# Fitting a nanobody to a methionine among polar neighbors

A surface that mixes an oily methionine with asparagine, glutamine and lysine side chains poses a chemical problem: a binder must cover the nonpolar atoms while giving nearby polar groups partners to replace the water they lose. The site studied here belongs to a glutamine amidotransferase domain-containing protein from Clostridiaceae. Every structure and outcome described was computed, not measured.

Target sequence: MTYMLSPKALHTMDMEEVCSSCKGGYFHIAPKITKIAVINLGMQKESFMDMVNMKCSLNVFDEDFSINQLNMVPHDVVMVSNGKVDAEKMPMLVDKIKTLIGKKKIFGIGLGQQLVKEAAAQAGAKAWKQEGTIMISEDHKLYCCDMSQQNQLEEIMKYA

Starting nanobody: EVQLVESGGGLVQAGGSLRLSCAASGFTFSNAYVYWYRQAPGKEREWVAAIANDGETAYADSVKGRFTISRDNSKNTVYLQMNSLKPEDTAVYYCNVKIEVSPGDDDEYWGQGTQVTVSS

Co-folded model of the target and the binder:
């Protein structure tokens, strides 16, 4: 039987516990490395560090990102971050995000939530439900939060 | 039937060069993004480089400036020119494509891989 340990659980184990788990065979440690393509609209450094500490691998793009470059780098999730962008860039961002709906799992954070919801509406996504602090459109693999609470980044990552 | 066949691997000393090829058939090559991955023993398969249908390229940080991906659509072939090779580049190298079979649904195809061994 293969066990998957969380990075937190592994951190608290000593080496004798890890070694005794190898008795009679091998012990598989494969924490999920979540690959996130971040469309960065102005996230603070602390948020990047939090994601790295949650075992995320990040490819970070700015608001002028190339769809080609996004498609070429590894990612399990596209995250549209919190931040601030010029109002004149909002329609272009919505249009780009719209092209990803239905093809990618997308997280929308703060301002990113606003952009993802607008793109989703234009793409015909109509059903949202709330689970805790996270708004979800399962049909289109969209997950959003408003960043009004401290732990929402950790909560949304459960959907990665 | 989609087929990807890698070639050009071998044994080379550190600092040397190799050129890998990925010959493709069974799909519309000129519309496809083509990827190179590699897998060293005991490690997860890792992305190395990609080339878009319009020729735009992207590289993993570990290979930027040393590796060059290119494509020849007339030959349905993608190349990986690997220069300044290091022992850390030792791996089986795979080419990969993802082909949309329906909206939002892709099939993924891999070649058999070609071994690259870089001695110190």
């Amino acid at each position: 039987m293969t066990y998957m340990l969380s990075p937190k659980a592994l951190h608290t184990m000593d080496m004798e516990e890890v070694c005794s788990s190898c008795k009679g065979g091998y012990f598989h440690i494969a924490p999920k490395i979540t690959k996130i393509a971040v469309i960065n609209l102005g996230m603070q450094k602390e948020s990047f560090m939090d994601m790295v500490n949650m075992k995320c691998s990040l490819n970070v793009f700015d608001e002028d990102f190339s769809i080609n470059q996004l498609n070429m780098v590894p990612h399990d999730v596209v995250m549209v971050s919190n931040g601030k962008v010029d109002a004149e860039k909002m329609p272009m961002l919505v249009d780009k995000i719209k092209t990803l709906i239905g093809k990618k799992k997308i997280f929308g954070i703060g301002l990113g939530q606003q952009l993802v919801k607008e793109a989703a509406a234009q793409a015909g996504a109509k059903a949202w439900k709330q689970e805790g602090t996270i708004m979800i459109s399962e049909d289109h693999k969209l997950y959003c939060c408003d960043m009004s609470q401290q732990n929402q980044l950790e909560e949304i990552m459960k959907y990665a | 039937e989609v087929q990807l066949v890698e070639s050009g691997g071998g044994l080379v000393q550190a600092g040397g060069s190799l050129r890998l090829s990925c010959a493709a058939s069974g799909f519309t090559f000129s519309n496809a993004y083509v990827y190179w991955y590699r897998q060293a023993p005991g490690k997860e398969r890792e992305w190395v480089a990609a080339i878009a249908n319009d020729g735009e390229t992207a590289y993993a940080d570990s290979v930027k400036g040393r590796f060059t991906i290119s494509r020849d659509n007339s030959k349905n072939t993608v190349y990986l020119q690997m220069n300044s090779l290091k022992p850390e580049d030792t791996a089986v190298y795979y080419c990969n494509v993802k082909i949309e079979v329906s909206p939002g649904d892709d099939d993924e195809y891999w070649g058999q891989g070609t071994q690259v061994t870089v001695s110190s």

Residues are numbered sequentially along each chain, without an antibody numbering scheme, and substitutions always refer to the nanobody. The starting design lay against a helical stretch of the target containing N68, Q69, N71 and M72, while its framework residue W47 rested on the adjoining target residues V73 and P74.

## CDR1 and CDR2 along the target helix

The first candidate carried Y35T/I51Y/E56N/A58M. Y35 had hydrogen-bonded to the backbone of target N71, and E56 to target N68 and Q69. Both, along with A58, had packed on target M72, which I51 only grazed. The candidate was far less likely to bind than the start, by the model. No reliable binding arrangement emerged, perhaps because two hydrogen-bonding side chains had been shortened at once.

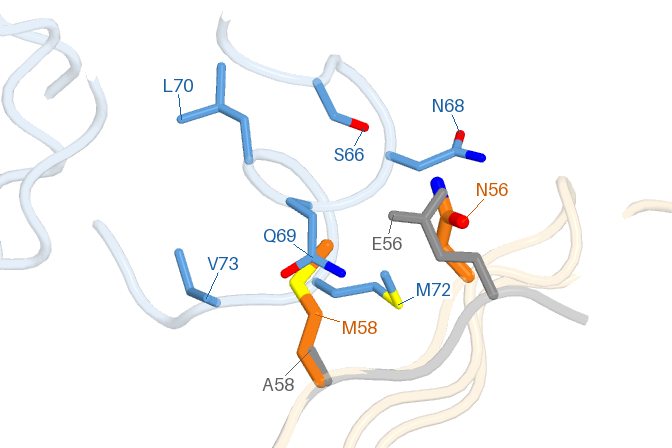
E56N/A58M overlaid on the earlier pose near target N68, Q69 and M72, with old side chains gray, new ones orange and target residues blue. Throughout, dashed lines are the polar contacts of just the one model drawn; only those that persist from model to model count as bonds in the text.

A52L/T57P replaced an alanine lying against target N68 and a threonine whose backbone hydrogen-bonded to target Q69. The pair was predicted to weaken binding greatly, and the model could not place the nanobody with confidence. Leucine may have crowded the helix, or proline, which restricts the backbone and lacks an amide hydrogen, may have distorted CDR2.

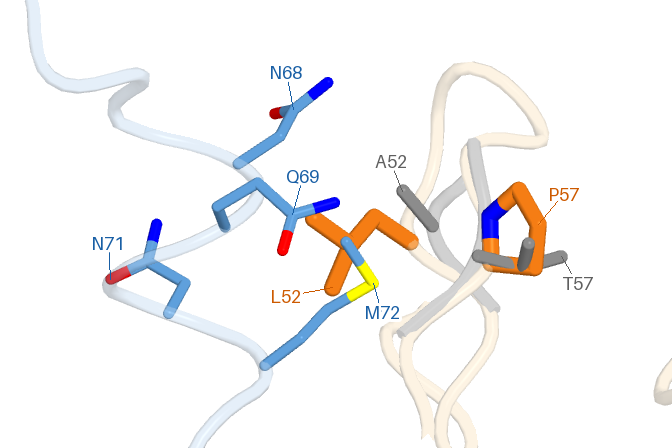
A52L/T57P superimposed on the earlier pose beside target N68, Q69 and M72.

## CDR3 and the lysine loop

E100D/D105G/D106Q altered three acidic CDR3 residues, none in steady contact with the target. This candidate was expected to enhance affinity and became the best design so far. D100 packed against target K103 and formed a salt bridge with it, while G105 brushed target G102 and Q106 brushed K103. One well-placed carboxylate may have served better than three unpaired ones, though the individual contributions were not separated.

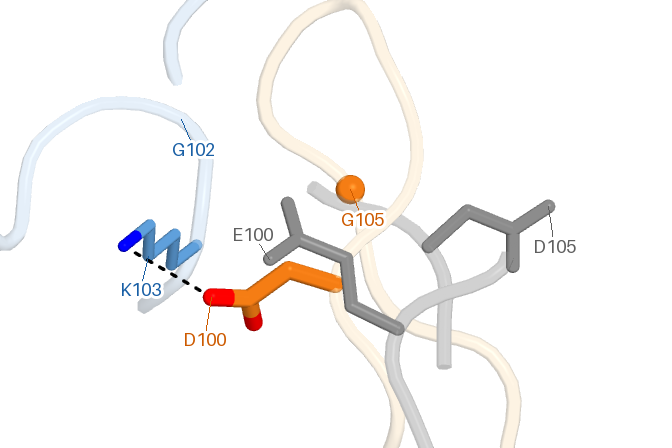
E100D/D105G beside target G102 and K103.

## The side chains around target M72

Y35Q/A50S changed two residues that packed on target M72, including the tyrosine bonded to the backbone of target N71. By the model, binding became much less likely than for the best design so far, and no dependable complex formed. Glutamine may have offered the methionine too little nonpolar surface.

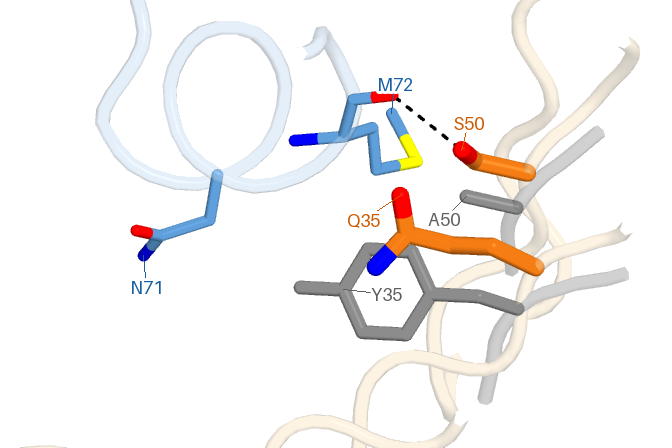
Y35Q/A50S near target N71 and M72.

V34L/Y35L/A50S changed the same two positions, together with V34, which had no lasting target contact. A large loss of affinity was expected. With no trustworthy pose, contacts could not explain it. Position 34 usually points into a nanobody's core, so a larger residue there might have disturbed its neighbors.

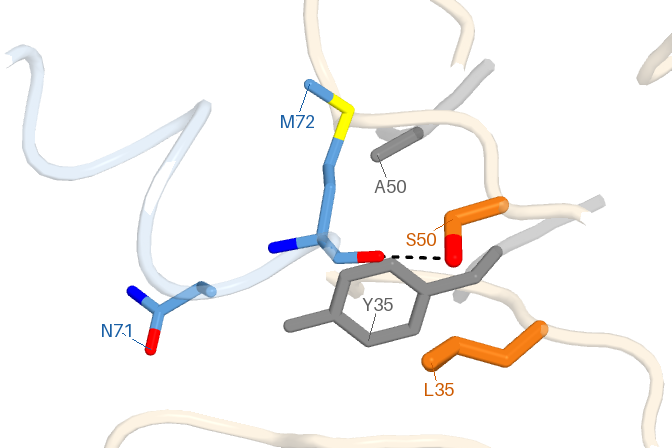
Y35L/A50S near target N71 and M72.

In A50D/T57S, the alanine had pressed against target M72, and the threonine now only skimmed target Q69 and M72. Predicted binding weakened sharply, leaving the nanobody's placement uncertain. Burying a carboxylate beside a methionine is generally costly, which made A50D the likelier cause.

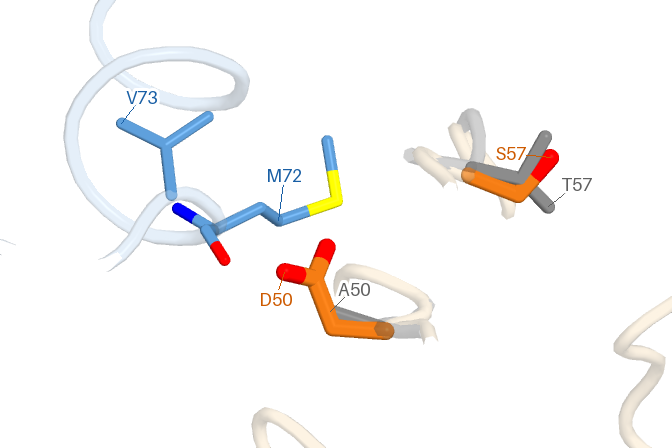
A50D/T57S laid onto the earlier pose near target M72 and V73.

A50M/A52P/D100W replaced two alanines on target M72, of which A52 also touched target N68, and the aspartate paired with target K103. The combination was expected to reduce affinity severely and gave no credible pose. Tryptophan could not keep the salt bridge, and the other substitutions may have crowded the helix.

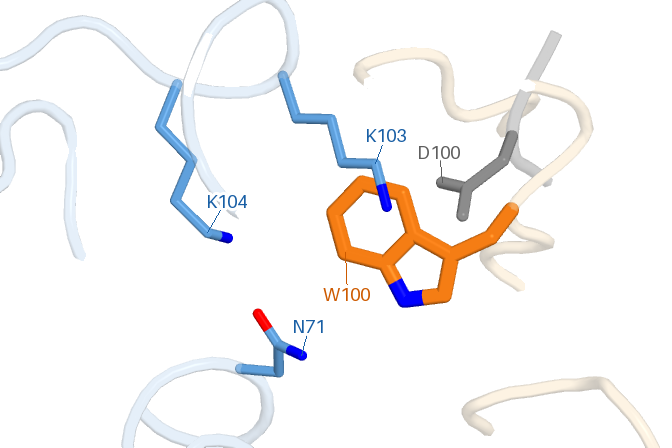
D100W overlaid on the earlier pose near target N71, K103 and K104.

Y33I/Y35F/I51L involved both CDR1 tyrosines and the isoleucine grazing target M72. Y33 had hydrogen-bonded to target N68 and packed on N68, N71 and M72, while Y35 had bonded to the N71 backbone. The model rated this candidate far less likely to bind and settled on no clear arrangement. Both hydroxyl groups were gone, possibly leaving polar target atoms without partners.

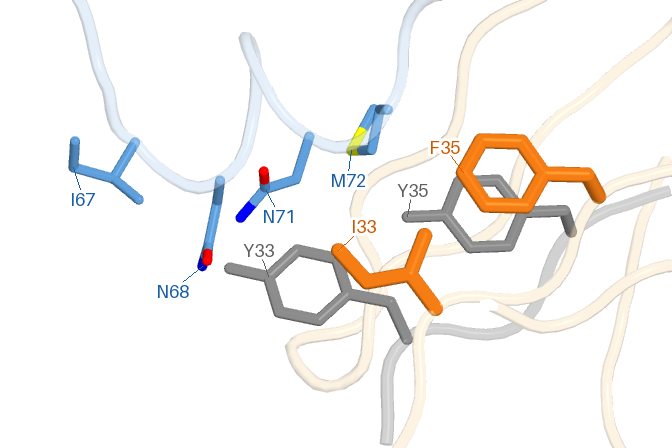
Y33I/Y35F beside target N68, N71 and M72.

Y33E/Y35D/G105S exchanged those same tyrosines for acids and altered the glycine lightly touching target G102. It was predicted to weaken binding drastically, with no convincing complex. Two adjacent carboxylates probably repelled each other and made a poor cover for target M72.

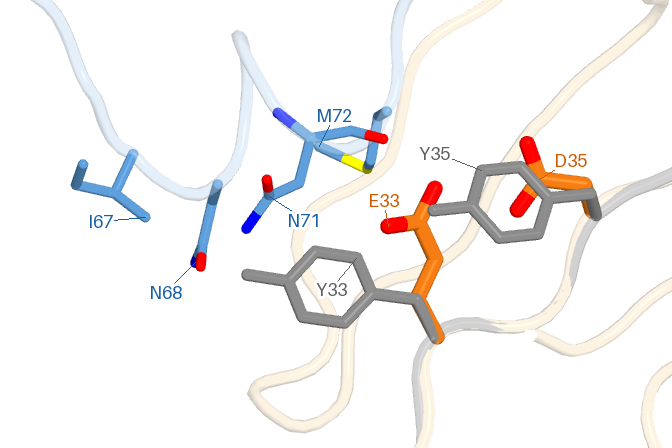
Y33E/Y35D superimposed on the earlier pose near target N68, N71 and M72.

## The rim and the center of the interface

N53G/P103R changed a CDR2 asparagine that just reached target N68 and a CDR3 proline with no steady contact. The pair was predicted to strengthen binding, and both substitutions were carried forward. G53 made no persistent contact and R103 only brushed target G102, so contacts did not explain the gain. Altered loop flexibility was one possibility.

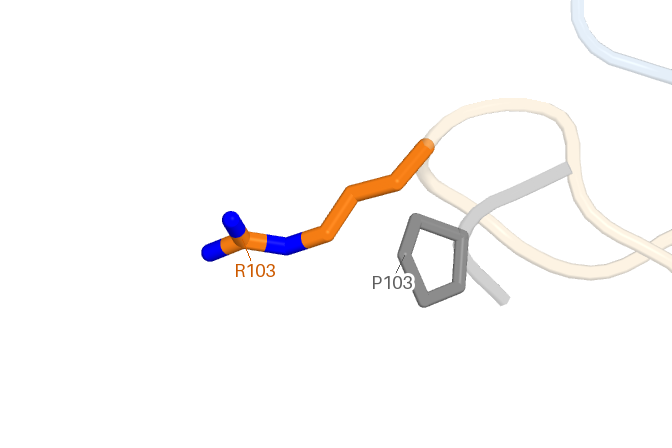
P103R, with no target residue close enough to be drawn.

A50S/A58M replaced two alanines resting on target M72. Expected affinity stayed about the same, and the pair was not kept. S50 preserved the packing and added a hydrogen bond to the M72 backbone, while M58 spread across target Q69, M72 and V73. However, A52 lost its contact with target N68, and T57 lost a backbone hydrogen bond to target Q69, so gains and losses may have canceled.

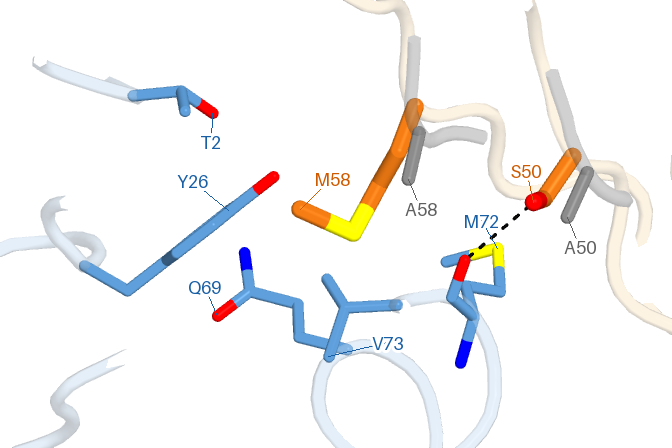
A50S/A58M beside target Y26, Q69, M72 and V73.

Y35H/A50L/A58V changed three residues packed on target M72, including the tyrosine bonded to the target N71 backbone. The candidate was much less likely to bind, by the model, and could not be positioned reliably. Leucine may have been too bulky at position 50, as methionine might have been earlier.

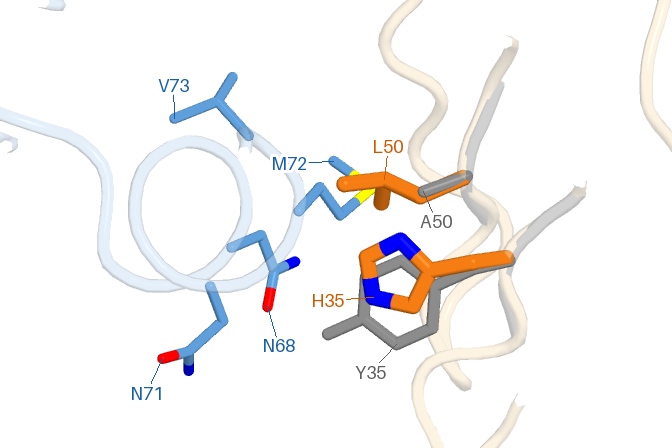
Y35H/A50L laid onto the earlier pose near target N71, M72 and V73.

V101T/G105D/Q106T returned to CDR3. V101 had no steady contact, G105 at this stage shared a backbone hydrogen bond with target G102, and Q106 grazed target K103. Predicted binding was essentially unchanged, and the best design so far stood. None of the new residues held a contact, suggesting that these peripheral interactions contributed little.

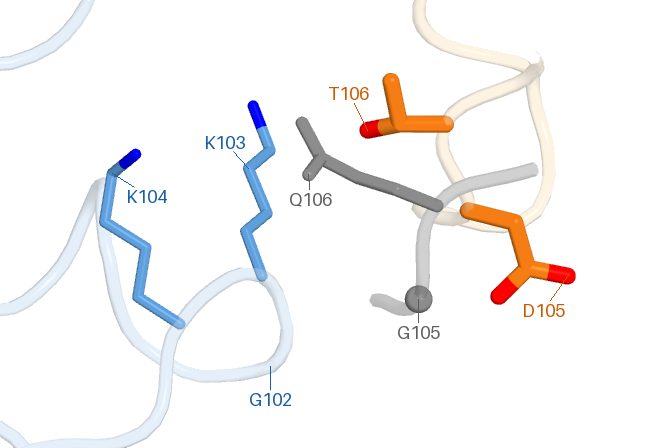
G105D/Q106T near target G102, K103 and K104.

N31S/Y35L/A50S/A58M combined a change at N31, which lacked steady contacts, with changes to three residues on target M72, among them the tyrosine bonded to target N71. It was expected to enhance affinity and became the best design so far.

S31 made no steady contact, but L35 packed on target M72 and V73, S50 hydrogen-bonded to the M72 backbone, and M58 covered target Y26, Q69, M72 and V73. Nanobody K98 took over hydrogen bonding to the N71 backbone, Y37 gained contact with target P74, and A52 with M72. Meanwhile, Y33 lost its packing on M72 and T57 its bond to Q69.

Since A50S/A58M alone had been neutral, N31S/Y35L made the difference in this background, plausibly by letting the nanobody settle around the methionine. Y35L/A50S had also appeared in the unfavorable V34L candidate, so the value of that pair evidently depended on its surroundings.

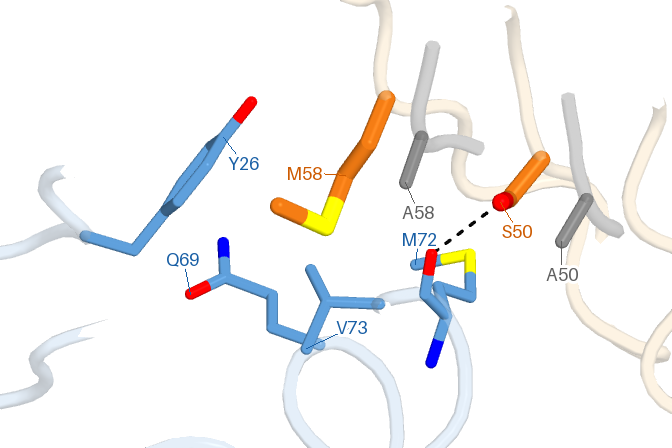
A50S/A58M against target Y26, Q69, M72 and V73.

Y33L/L35F replaced the tyrosine that hydrogen-bonded to target N68 and packed on N68 and N71, and the leucine on target M72 and V73. Binding was predicted to weaken greatly. The nanobody shifted, leaving L33 on N71 and M72, and F35 on M72 alone. Target N68 lost its hydrogen bonds to nanobody residues 33, D54 and E56, as well as its contact with A52. Losing this polar network probably accounted for much of the decline.

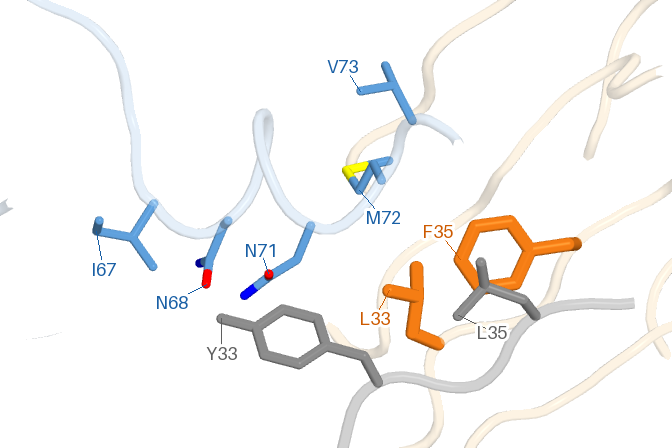
Y33L/L35F beside target N68, N71, M72 and V73.

In T57K/M58L/K98R/G105L, T57 had no steady contact, M58 had spanned target Y26, Q69, M72 and V73, and G105 had skimmed target G102 and K103. K98 had bonded to the target N71 backbone, close to the like charge of target K104. The candidate was expected to reduce affinity substantially.

The pose moved, and L58 reached only Q69 and M72. R98 bonded to the N71 and V73 backbones, while K57 and L105 made only glancing contacts. Y33 regained M72, but L35 lost its packing on V73, E56 on M72, and D100 on K103. The extra hydrogen bond apparently could not offset the thinner packing.

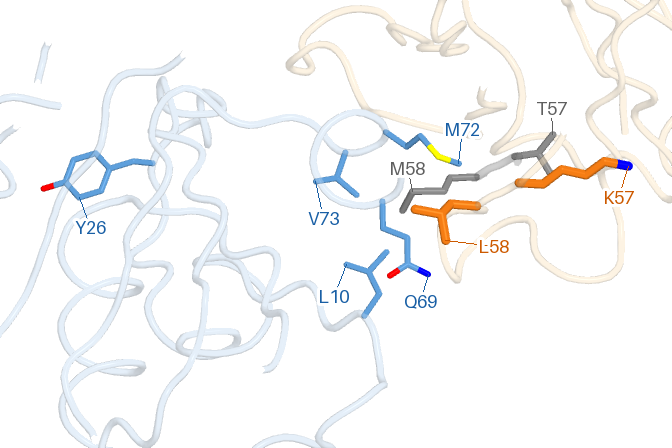
T57K/M58L near target Y26, Q69, M72 and V73.

## What this target wants from a binder

The best design overall combined E100D/D105G/D106Q, N53G/P103R and N31S/Y35L/A50S/A58M. By the model, it was far more likely to bind than the start, and its interface was predicted with confidence.

Final nanobody: EVQLVESGGGLVQAGGSLRLSCAASGFTFSSAYVLWYRQAPGKEREWVASIAGDGETMYADSVKGRFTISRDNSKNTVYLQMNSLKPEDTAVYYCNVKIDVSRGGQDEYWGQGTQVTVSS

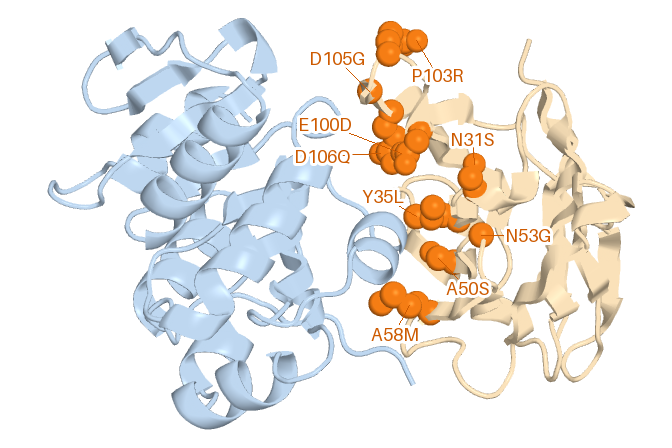
The final complex, with the target pale blue, the nanobody pale orange and side chains that differ from the start as orange spheres.

The predictions favored enclosing target M72 with a fitted set of side chains: leucine at 35, small residues at 50 and 52, and a long, flexible methionine at 58. Nanobody S50 and W47 hydrogen-bonded to the M72 backbone, while Y37 and W47 covered target P74.

They also favored polar partners around that center: Y33, D54 and E56 for target N68, E56 for target Q69, K98 for the target N71 backbone, and D100 for target K103. Nanobody Q106 bonded to target N71 and K104 in the final model, although an earlier candidate had tolerated its replacement.

The predictions argued against replacing Y33, putting bulk or charge at 50, placing polar or acidic residues at 35, and introducing proline at 52 or 57. Each warning came from combined substitutions, so it applies most firmly to the combinations tried.